The starting design was an antibody Fv that sat against a largely helical face of a RimI-like ribosomal protein S18 acetylase from the Terrabacteria group. All structures and changes in binding described here were computational predictions, and none was checked by experiment.

Target sequence: MSSATLRPATPADGAAIAALVRELAEYEREPEAATASAEDFARALEPGTGIGCVLAEVGTGDGVEVVGMALWFTTFSTWLGRQGMWLEDLYVRPAHRRGGIGRAFFAELGRVCAERGFGRLEFTVLDWNTPAHAFYRALGARPQDDWTTWRLDGERLAALPGGHPPVT

Starting design: VH: QVQLVQSGAEVKKPGASVKVSCKASGYTFPLDLIEWVRQAPRQGLEWMGEIDPYDGDTRLNQKFKDRVTMTRDTSTSTVYMELSSLRSEDTAVYYCARFNVMTISVYWGQGTLVTVSS VL: DIVMTQTPLSLSVTPGQPASISCRSSQSLEEVFGFYLLYWYLHKPGQPPQLLIYEASNRYSGVPDRFSGSGSGTDFTLKISRVEAEDVGVYYCMQMNEYPSTFGGGTKVEIK

Structure prediction before any mutation:
């Protein structure tokens, strides 16, 4: 019986990542929000971007199927004076959720954090996802209830003054 | 080596309180949750709650409402479970357990028999 | 609270024969990100509970391969392919999917 294996994604994996992101967006009831292309993910994974992704694969007879991902980017904490990790997406296809893939992803993210000297691992969790809250509490993670995310985007972001290109 | 050593058996009267200790050794104490589970005679296992020794945060079974309190003392690597307003139904063996969700390692204390009788 | 219902309440098994224990949850325990918080324990008198199966289907370290777990959603099963004398005790399923964590009522396994 095959089990999932994890590997780092490369720019060649852009299409697989885009597919998983669209599935996650549908799960989160925001299908129109997933507008990034395979090419966007390929560029994001080029060396030096501060973005990484781990993929989960299972065997399918003559090949492999990518069944999950953990995509993250590098942050910086001025309070710690150290870089950190923001886990942007964690997704496992429903048919493969019974093999401990989520735990395996967190073990790998911990390894990456240790290797790179990251001082914290941060992420957001949908309020209705109580099993994820229980798991994250057991890991030692805590909600940061004293802080609220604010977002300015689209035309309102573009309307901020000072967004002019250099003339020289 | 990981060990959880609990305080000894106790006999209590109805209406009293009991405080069971669980002393941890062999690992970095404050980093793993400690669970409390009991078993009354000829009954099943019952989850009472848990404490995170790192910051003292708890999740308690509402069945016990305000009768159960869980605390820790990081200087002695010890967690405590206190059950108040004892009833004969609280006669049970009380266990503490350390569970690590990442390594899937589970260590149990030896159990503490609490007997509530007049 | 999630209620975990085990059947049967007891089993009397001839040595070497299989046993099967069912655990049903009052609501789905489906995972979202591959986290699955259902466990099987064996409890023998005078000893702490022993973890057998974690996350529905994975054997804990040192557990013989005659034990297996399966299931999804609301229905979970523990199987013992060949019951041995050391397997006598009360088996419990437990969920940690949401607070409070809850155990099934137990299934007593005996040798006849």
């Amino acid at each position: 019986m095959s089990s999932a294996t994890l590997r780092p994604a490369t720019p060649a994996d852009g299409a697989a990542i885009a597919a998983l992101v669209r599935e996650l967006a549908e799960y989160e009831r925001e299908p129109e929000a997933a507008t990034a292309s395979a090419e966007d993910f390929a560029r994001a994974l080029e060396p030096g971007t501060g973005i990484g992704c781990v993929l989960a694969e299972v065997g399918t007879g003559d090949g492999v199927e990518v069944v999950g991902m953990a995509l993250w980017f590098t942050t910086f904490s001025t309070w710690l004076g150290r870089q950190g990790m923001w886990l942007e997406d964690l997704y496992v296809r429903p048919a493969h959720r019974r093999g401990g893939i989520g735990r395996a992803f967190f073990a790998e993210l911990g390894r990456v954090c240790a290797e790179r000297g990251f001082g914290r691992l941060e992420f957001t969790v949908l309020d209705w996802n109580t099993p994820a809250h229980a798991f994250y509490r057991a890991l030692g993670a805590r909600p940061q209830d004293d802080w609220t995310t604010w977002r300015l985007d689209g035309e309102r972001l573009a309307a901020l003054p000072g967004g002019h290109p250099p003339v020289t | 080596q990981v060990q959880l050593v609990q305080s000894g058996a106790e006999v209590k009267k109805p209406g009293a309180s009991v405080k069971v200790s669980c002393k941890a050794s062999g690992y970095t104490f404050p980093l793993d949750l400690i669970e409390w589970v009991r078993q009354a005679p000829r009954q099943g296992l019952e989850w009472m709650g848990e404490i995170d020794p790192y910051d003292g945060d708890t999740r308690l079974n509402q069945k016990f409402k305000d009768r159960v309190t869980m605390t820790r003392d990081t200087s002695t690597s010890t967690v405590y479970m206190e059950l108040s307003s004892l009833r004969s139904e609280d006669t049970a063996v009380y266990y503490c357990a350390r569970f690590n969700v990442m390594t899937i390692s589970v260590y149990w204390g030896q159990g503490t028999l609490v007997t509530v009788s007049s | 609270d999630i209620v975990m219902t085990q059947t049967p309440l007891s089993l009397s098994v001839t040595p070497g024969q299989p046993a099967s224990i069912s655990c049903r949850s009052s609501q789905s325990l489906e995972e979202v990100f591959g986290f699955y918080l259902l466990y099987w324990y064996l409890h023998k008198p005078g000893q702490p509970p022993q973890l057998l199966i974690y996350e529905a289907s994975n054997r804990y370290s040192g557990v013989p391969d005659r034990f297996s777990g399966s299931g999804s959603g609301t229905d979970f099963t523990l199987k013992i392919s060949r019951v041995e004398a050391e397997d006598v005790g009360v088996y419990y399923c437990m969920q940690m999917n949401e607070y409070p964590s809850t155990f099934g009522g137990g299934t007593k396994v005996e040798i006849k």

Binder residues carry the prefix H: for the heavy chain or L: for the light chain, and target residues have no prefix. Numbering is sequential along each chain and follows no antibody scheme.

At the center of the interface, H:V101 and H:M102 of CDR-H3 and L:F33 and L:F35 of CDR-L1 covered a nonpolar surface that included L90, F106, F135 and L139. Around it, acidic binder residues formed salt bridges with target arginines: H:E50 and H:D57 with R137, H:D52 and H:D55 with R142, and L:E55 with R103. Each variant was made from, and compared with, the working design, meaning the best design up to that point.

The substitution H:D57A, in CDR-H2, decreased predicted affinity. The aspartate had paired with R137, whereas alanine only grazed R142. The contact of H:R59 and the hydrogen bond of L:Y99 with R137 also disappeared. Losing the carboxylate probably loosened the whole arrangement around this arginine, outweighing some new packing by CDR-L1.

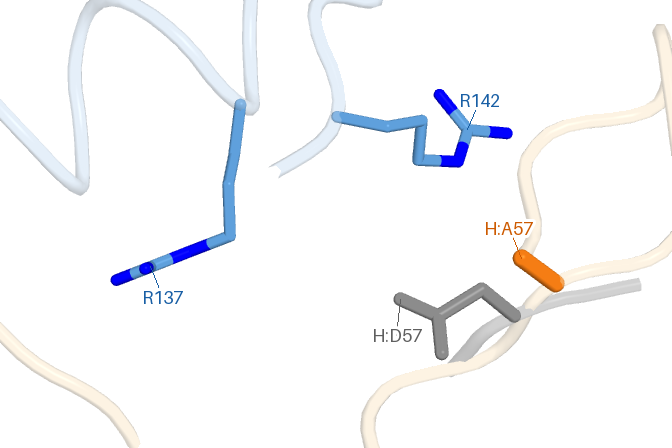
H:D57A is shown near target R137 and R142, with the old side chain in gray, the new one in orange and target residues in blue. Throughout, dashed lines are the polar contacts of just the one model drawn; only those that persist from model to model count as bonds in the text.

Combining L:F33N and L:Y36S in CDR-L1 left predicted affinity about the same. Asparagine kept the phenylalanine's contact with L90, exchanged A132 for F106 and formed a hydrogen bond to Y136. The small serine gave up the tyrosine's contact with R98. Gains and losses may have balanced, and the starting design was retained.

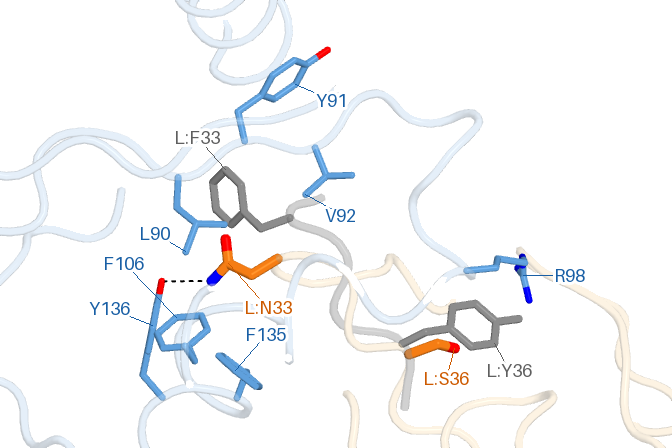
L:F33N and L:Y36S are shown with target L90, Y91, V92, R98, F106, F135 and Y136.

Combining H:E50D in CDR-H2 with L:F33N increased predicted affinity. The shorter acid preserved the salt bridge to R137, and asparagine stayed against L90 while losing A132. Next to it, L:V32 gained contacts with Y91 and R97 and a main-chain hydrogen bond with V92, although H:V101 lost its backbone hydrogen bond to R103. CDR-L1 may have settled more closely along the target strand, but neither substitution was tested alone. Both entered the working design.

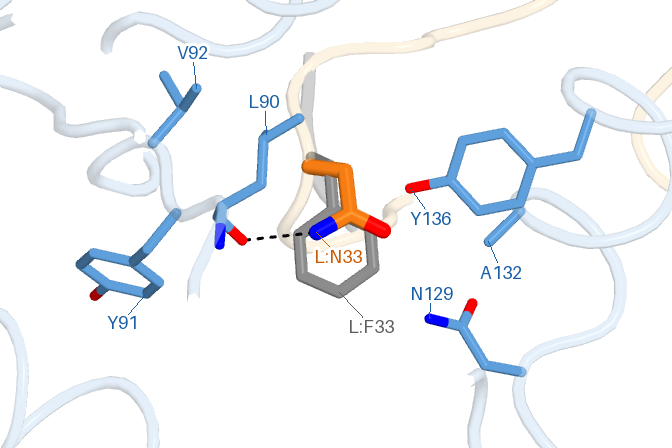
L:F33N is shown with target L90, Y91, V92, N129, A132 and Y136.

L:E55Q, in CDR-L2, was predicted to impair binding severely. The glutamate had formed a salt bridge with R103, and the variant could not be placed reliably on the target, so its contacts were unknown. Glutamine has nearly the shape of glutamate but is neutral, which pointed to the charge as the important property.

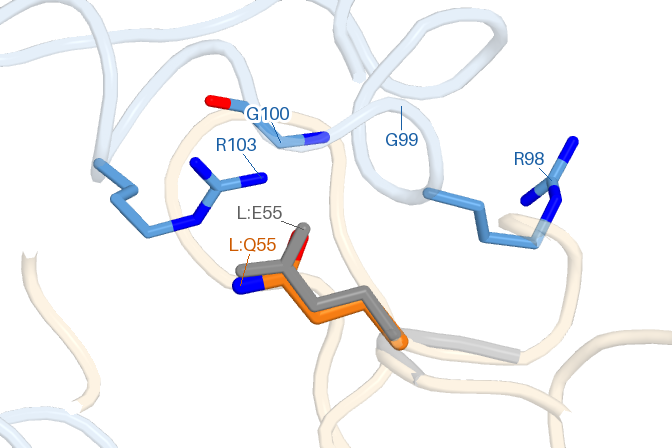
The L:E55Q variant is laid onto the earlier design's pose, near target R98, G99, G100 and R103.

With L:F35M and L:Y36I in CDR-L1, predicted affinity was essentially unchanged. The ring of L:F35 had by now come to lie among L90, G102, F106, A132, F135 and Y136, whereas methionine rested on R103 and F135. Isoleucine kept the tyrosine's contact with R98 but lost R97. New interactions elsewhere, including a salt bridge from L:E31 to R97, may have compensated. Neither substitution was kept.

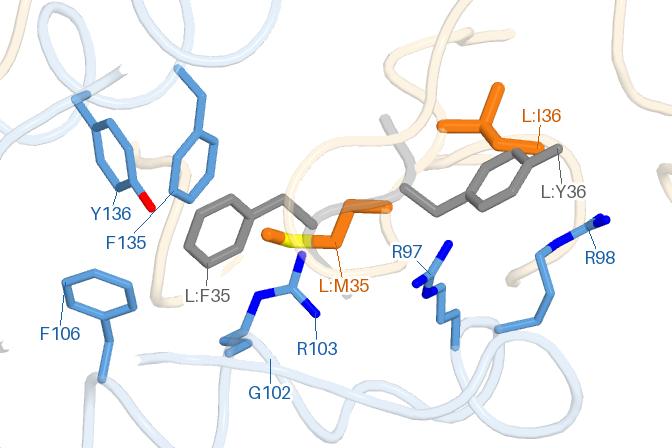
L:F35M and L:Y36I are shown with target R97, R98, G102, R103, F106, F135 and Y136.

Predicted affinity decreased when H:D57Y was paired with L:N33L. Tyrosine lay against R137 but lost the aspartate's salt bridge and backbone hydrogen bond to it. Leucine reached beyond L90 to G102, F106, F135 and Y136, while its neighbor L:V32 lost Y27 and Y91. The missing charge was a plausible cause, given H:D57A, although the rearranged light-chain loop could also have contributed.

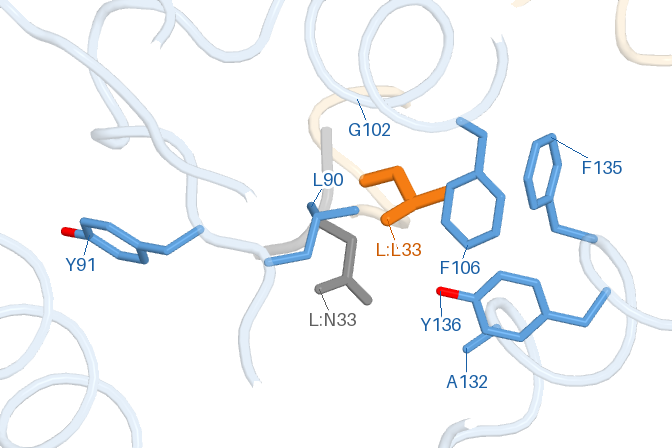
L:N33L is shown among target L90, Y91, G102, F106, A132, F135 and Y136.

L:E31D, in CDR-L1, was predicted to improve binding. Both acids touched P131, and the new contacts appeared in CDR-L2, where L:E55 met G100 and L:N58 formed a hydrogen bond to the backbone of G99. Shortening the side chain by one methylene may have let the light chain sit closer to this glycine-rich target loop. The substitution was carried forward.

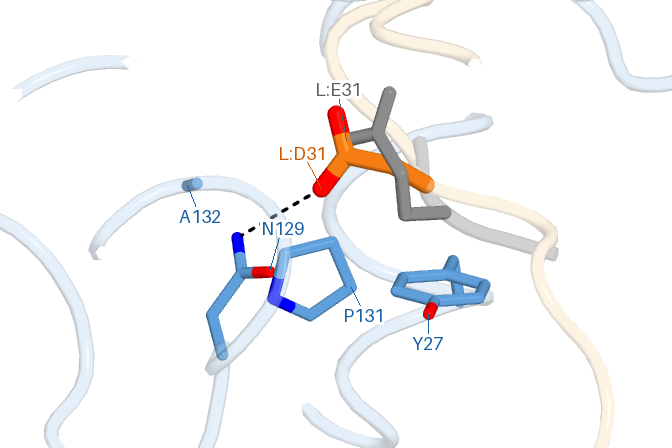
L:E31D is shown with target Y27, N129, P131 and A132.

The CDR-H1 pair H:F29S and H:L33M increased predicted affinity. Position H:29 had no persistent contact with the target as either phenylalanine or serine, and methionine at H:33 rested on A138 as leucine had. The contacts therefore did not explain the gain. Both substitutions joined the working design.

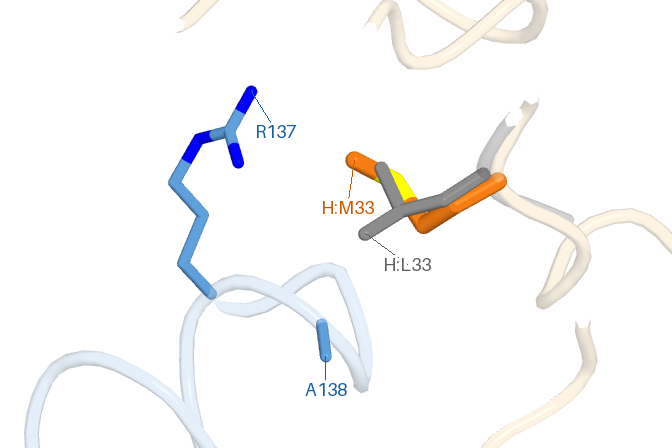
H:L33M is shown beside target R137 and A138.

With H:D52S in CDR-H2, predicted affinity decreased. The aspartate had formed a salt bridge with R142, which the neutral serine scarcely reached. Although H:D55 and H:D57 also paired with that arginine, H:D52 did not appear to be redundant, and a new salt bridge from L:E30 to R97 did not make up the difference.

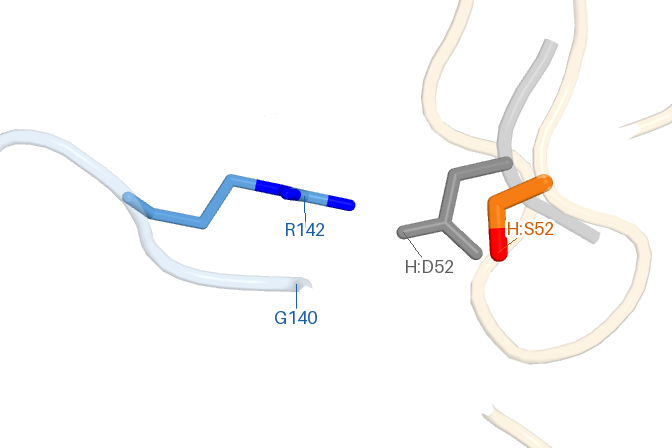
H:D52S is shown beside target G140 and R142.

A variant carrying L:F35M and the CDR-L3 substitution L:Y99I showed a large decrease in predicted affinity. Methionine kept G102 and F135 and added R103, but lost L90, F106, A132 and Y136. Isoleucine made no lasting contact, whereas the tyrosine had lain against A134 and R137 and hydrogen-bonded to the latter. Because L:F35M had been tolerated in an earlier pair, the loss of tyrosine was the likelier cause, though it was not isolated and the working design had since changed.

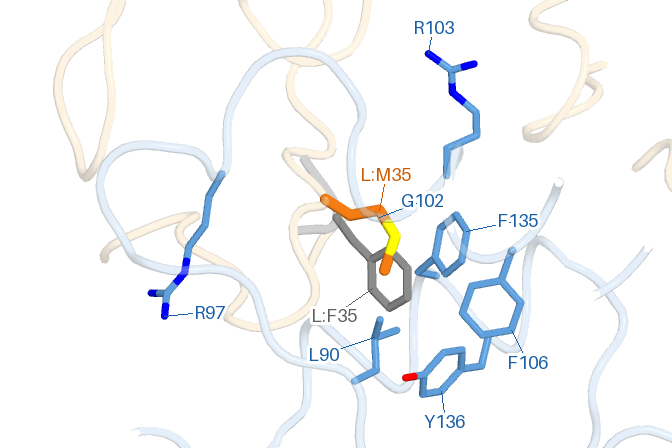
L:F35M is shown with target L90, R97, G102, R103, F106, F135 and Y136.

The reversion H:M33L, together with H:M102F in CDR-H3, was predicted to impair binding. Leucine still touched A138. Phenylalanine retained the methionine's contacts with R103, F106, A107 and L139 but lost the backbone hydrogen bond to R103, and H:V101 parted from L139. A rigid ring may have fitted this helical surface less well than a flexible chain, but the reversion could also have undone some of the earlier gain.

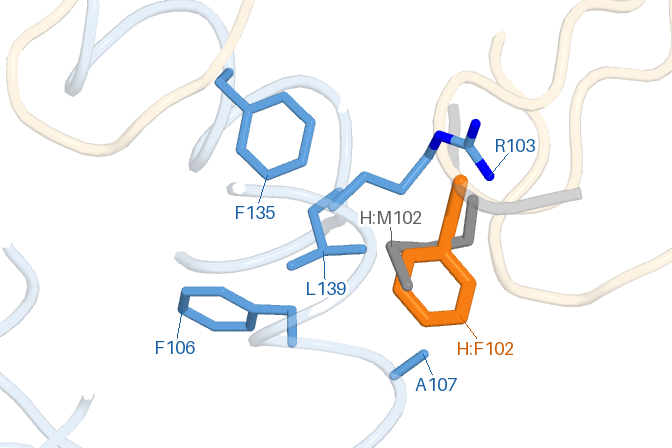
H:M102F is shown with target R103, F106, A107, F135 and L139.

Pairing H:D57Y with H:I104E in CDR-H3 decreased predicted affinity. Tyrosine remained against R142 but gave up the aspartate's salt bridges to R137 and R142. Glutamate kept the isoleucine's contact with R103 and added a salt bridge to it. Whatever that new pairing was worth, the result agreed with the other variants lacking H:D57 and suggested that a negative charge mattered at that position.

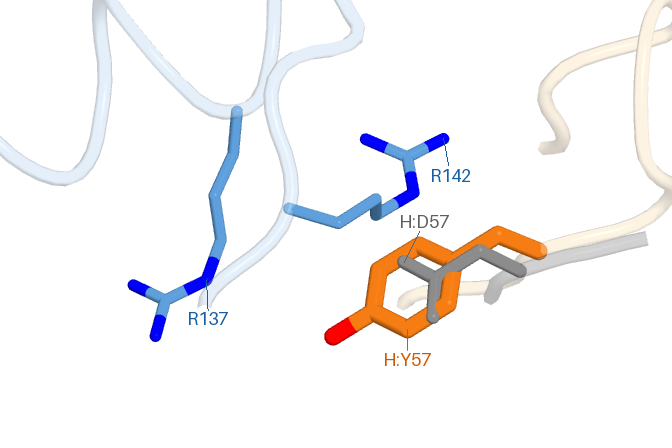
H:D57Y is shown beside target R137 and R142.

L:E55Q, made this time in the updated working design, sharply decreased predicted affinity. The glutamate had lain against G100 and R103 and formed a salt bridge with the arginine. With glutamine, once again, no dependable bound arrangement emerged. The intervening gains had apparently not relieved the need for this charge.

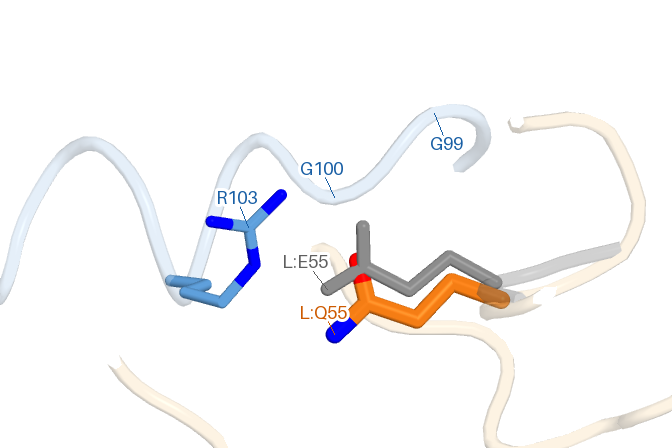
The L:E55Q variant is laid onto the earlier design's pose, near target G99, G100 and R103.

L:S57T, in CDR-L2, had no appreciable effect on predicted affinity. Serine had only brushed M1 and G99, and threonine was similarly marginal against R98 and G99. An extra methyl group at the rim of the interface probably had little to gain or disturb. Serine was retained.

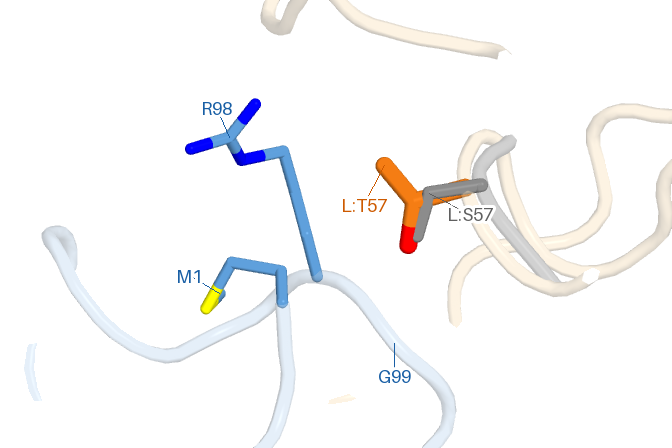
L:S57T is shown with target M1, R98 and G99.

H:M102D was predicted to impair binding greatly. Aspartate preserved the backbone hydrogen bond to R103 but lost all of the methionine's packing against R103, F106, A107 and L139. Despite the nearby arginine, this site was mostly nonpolar. A short, charged side chain probably left it unfilled and was costly to remove from water.

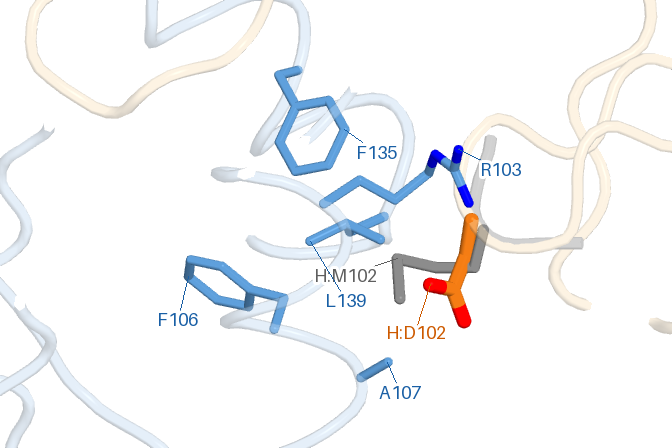
H:M102D is shown with target R103, F106, A107, F135 and L139.

Together, H:M33W and L:F35M caused a large decrease in predicted affinity. Tryptophan, for all its bulk, still contacted only A138. Methionine at L:35 kept G102, F106, F135 and Y136 but lost L90 and A132. The hydrogen bonds from H:M102 to R103 and from L:N33 to the L90 backbone also disappeared. The large indole may have shifted the binder, though its effect could not be separated from the loss of the phenyl ring.

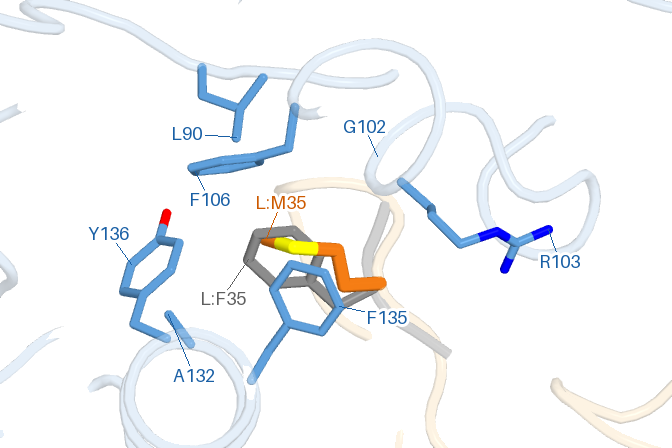
L:F35M is shown with target L90, G102, R103, F106, A132, F135 and Y136.

Predicted affinity decreased with L:N97L in CDR-L3. Asparagine had rested against P131, whereas leucine made only glancing contact with T130, P131, A132 and A134. The small polar side chain seemed to suit the start of this helix better, even though the variant gained contacts elsewhere, with F135 and Y136. The working design stayed as it was.

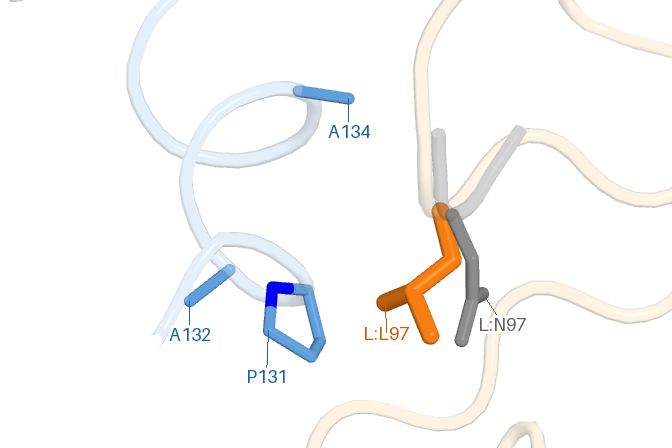
L:N97L is shown beside target P131, A132 and A134.

The best design overall carried H:F29S, H:L33M, H:E50D, L:E31D and L:F33N. Its predicted affinity was far higher than that of the starting design, and its interface was modelled with confidence.

Final design: VH: QVQLVQSGAEVKKPGASVKVSCKASGYTSPLDMIEWVRQAPRQGLEWMGDIDPYDGDTRLNQKFKDRVTMTRDTSTSTVYMELSSLRSEDTAVYYCARFNVMTISVYWGQGTLVTVSS VL: DIVMTQTPLSLSVTPGQPASISCRSSQSLEDVNGFYLLYWYLHKPGQPPQLLIYEASNRYSGVPDRFSGSGSGTDFTLKISRVEAEDVGVYYCMQMNEYPSTFGGGTKVEIK

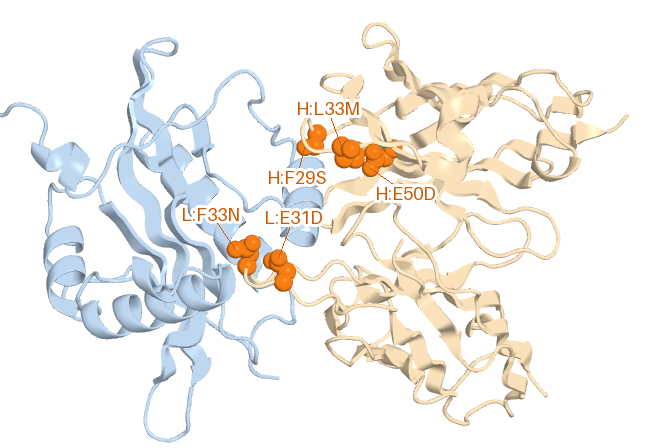
The whole final complex is shown with the target in pale blue, the binder in pale orange and the side chains that differ from the start as orange spheres.

Taken together, the predictions favored a binder with a nonpolar center and acidic side chains placed against the target's arginines. The strongest requirement for charge was at L:E55, opposite R103, where even glutamine was very costly. The acids H:D50, H:D52, H:D55 and H:D57 gathered around R137 and R142, and every variant that removed the charge at H:52 or H:57 had lower predicted affinity.

In the center, the predictions favored a flexible hydrophobic side chain at H:102, with methionine lying against F106, A107 and L139 beside H:V101. Aromatic residues at L:35 and L:99 were the safer choices, covering the surface around F135 and engaging R137, although methionine at L:35 was tolerated in one pairing. Short polar residues suited the nearby loops, with aspartate at L:31 and asparagine at L:97 against P131. Asparagine at L:33, aspartate at H:50, serine at H:29 and methionine at H:33 were supported only as members of pairs. The changes to avoid, according to the predictions, were neutralizing the acids that faced arginines, putting an acid into the nonpolar site at H:102 and, less certainly, adding bulky rings at H:33 or H:102.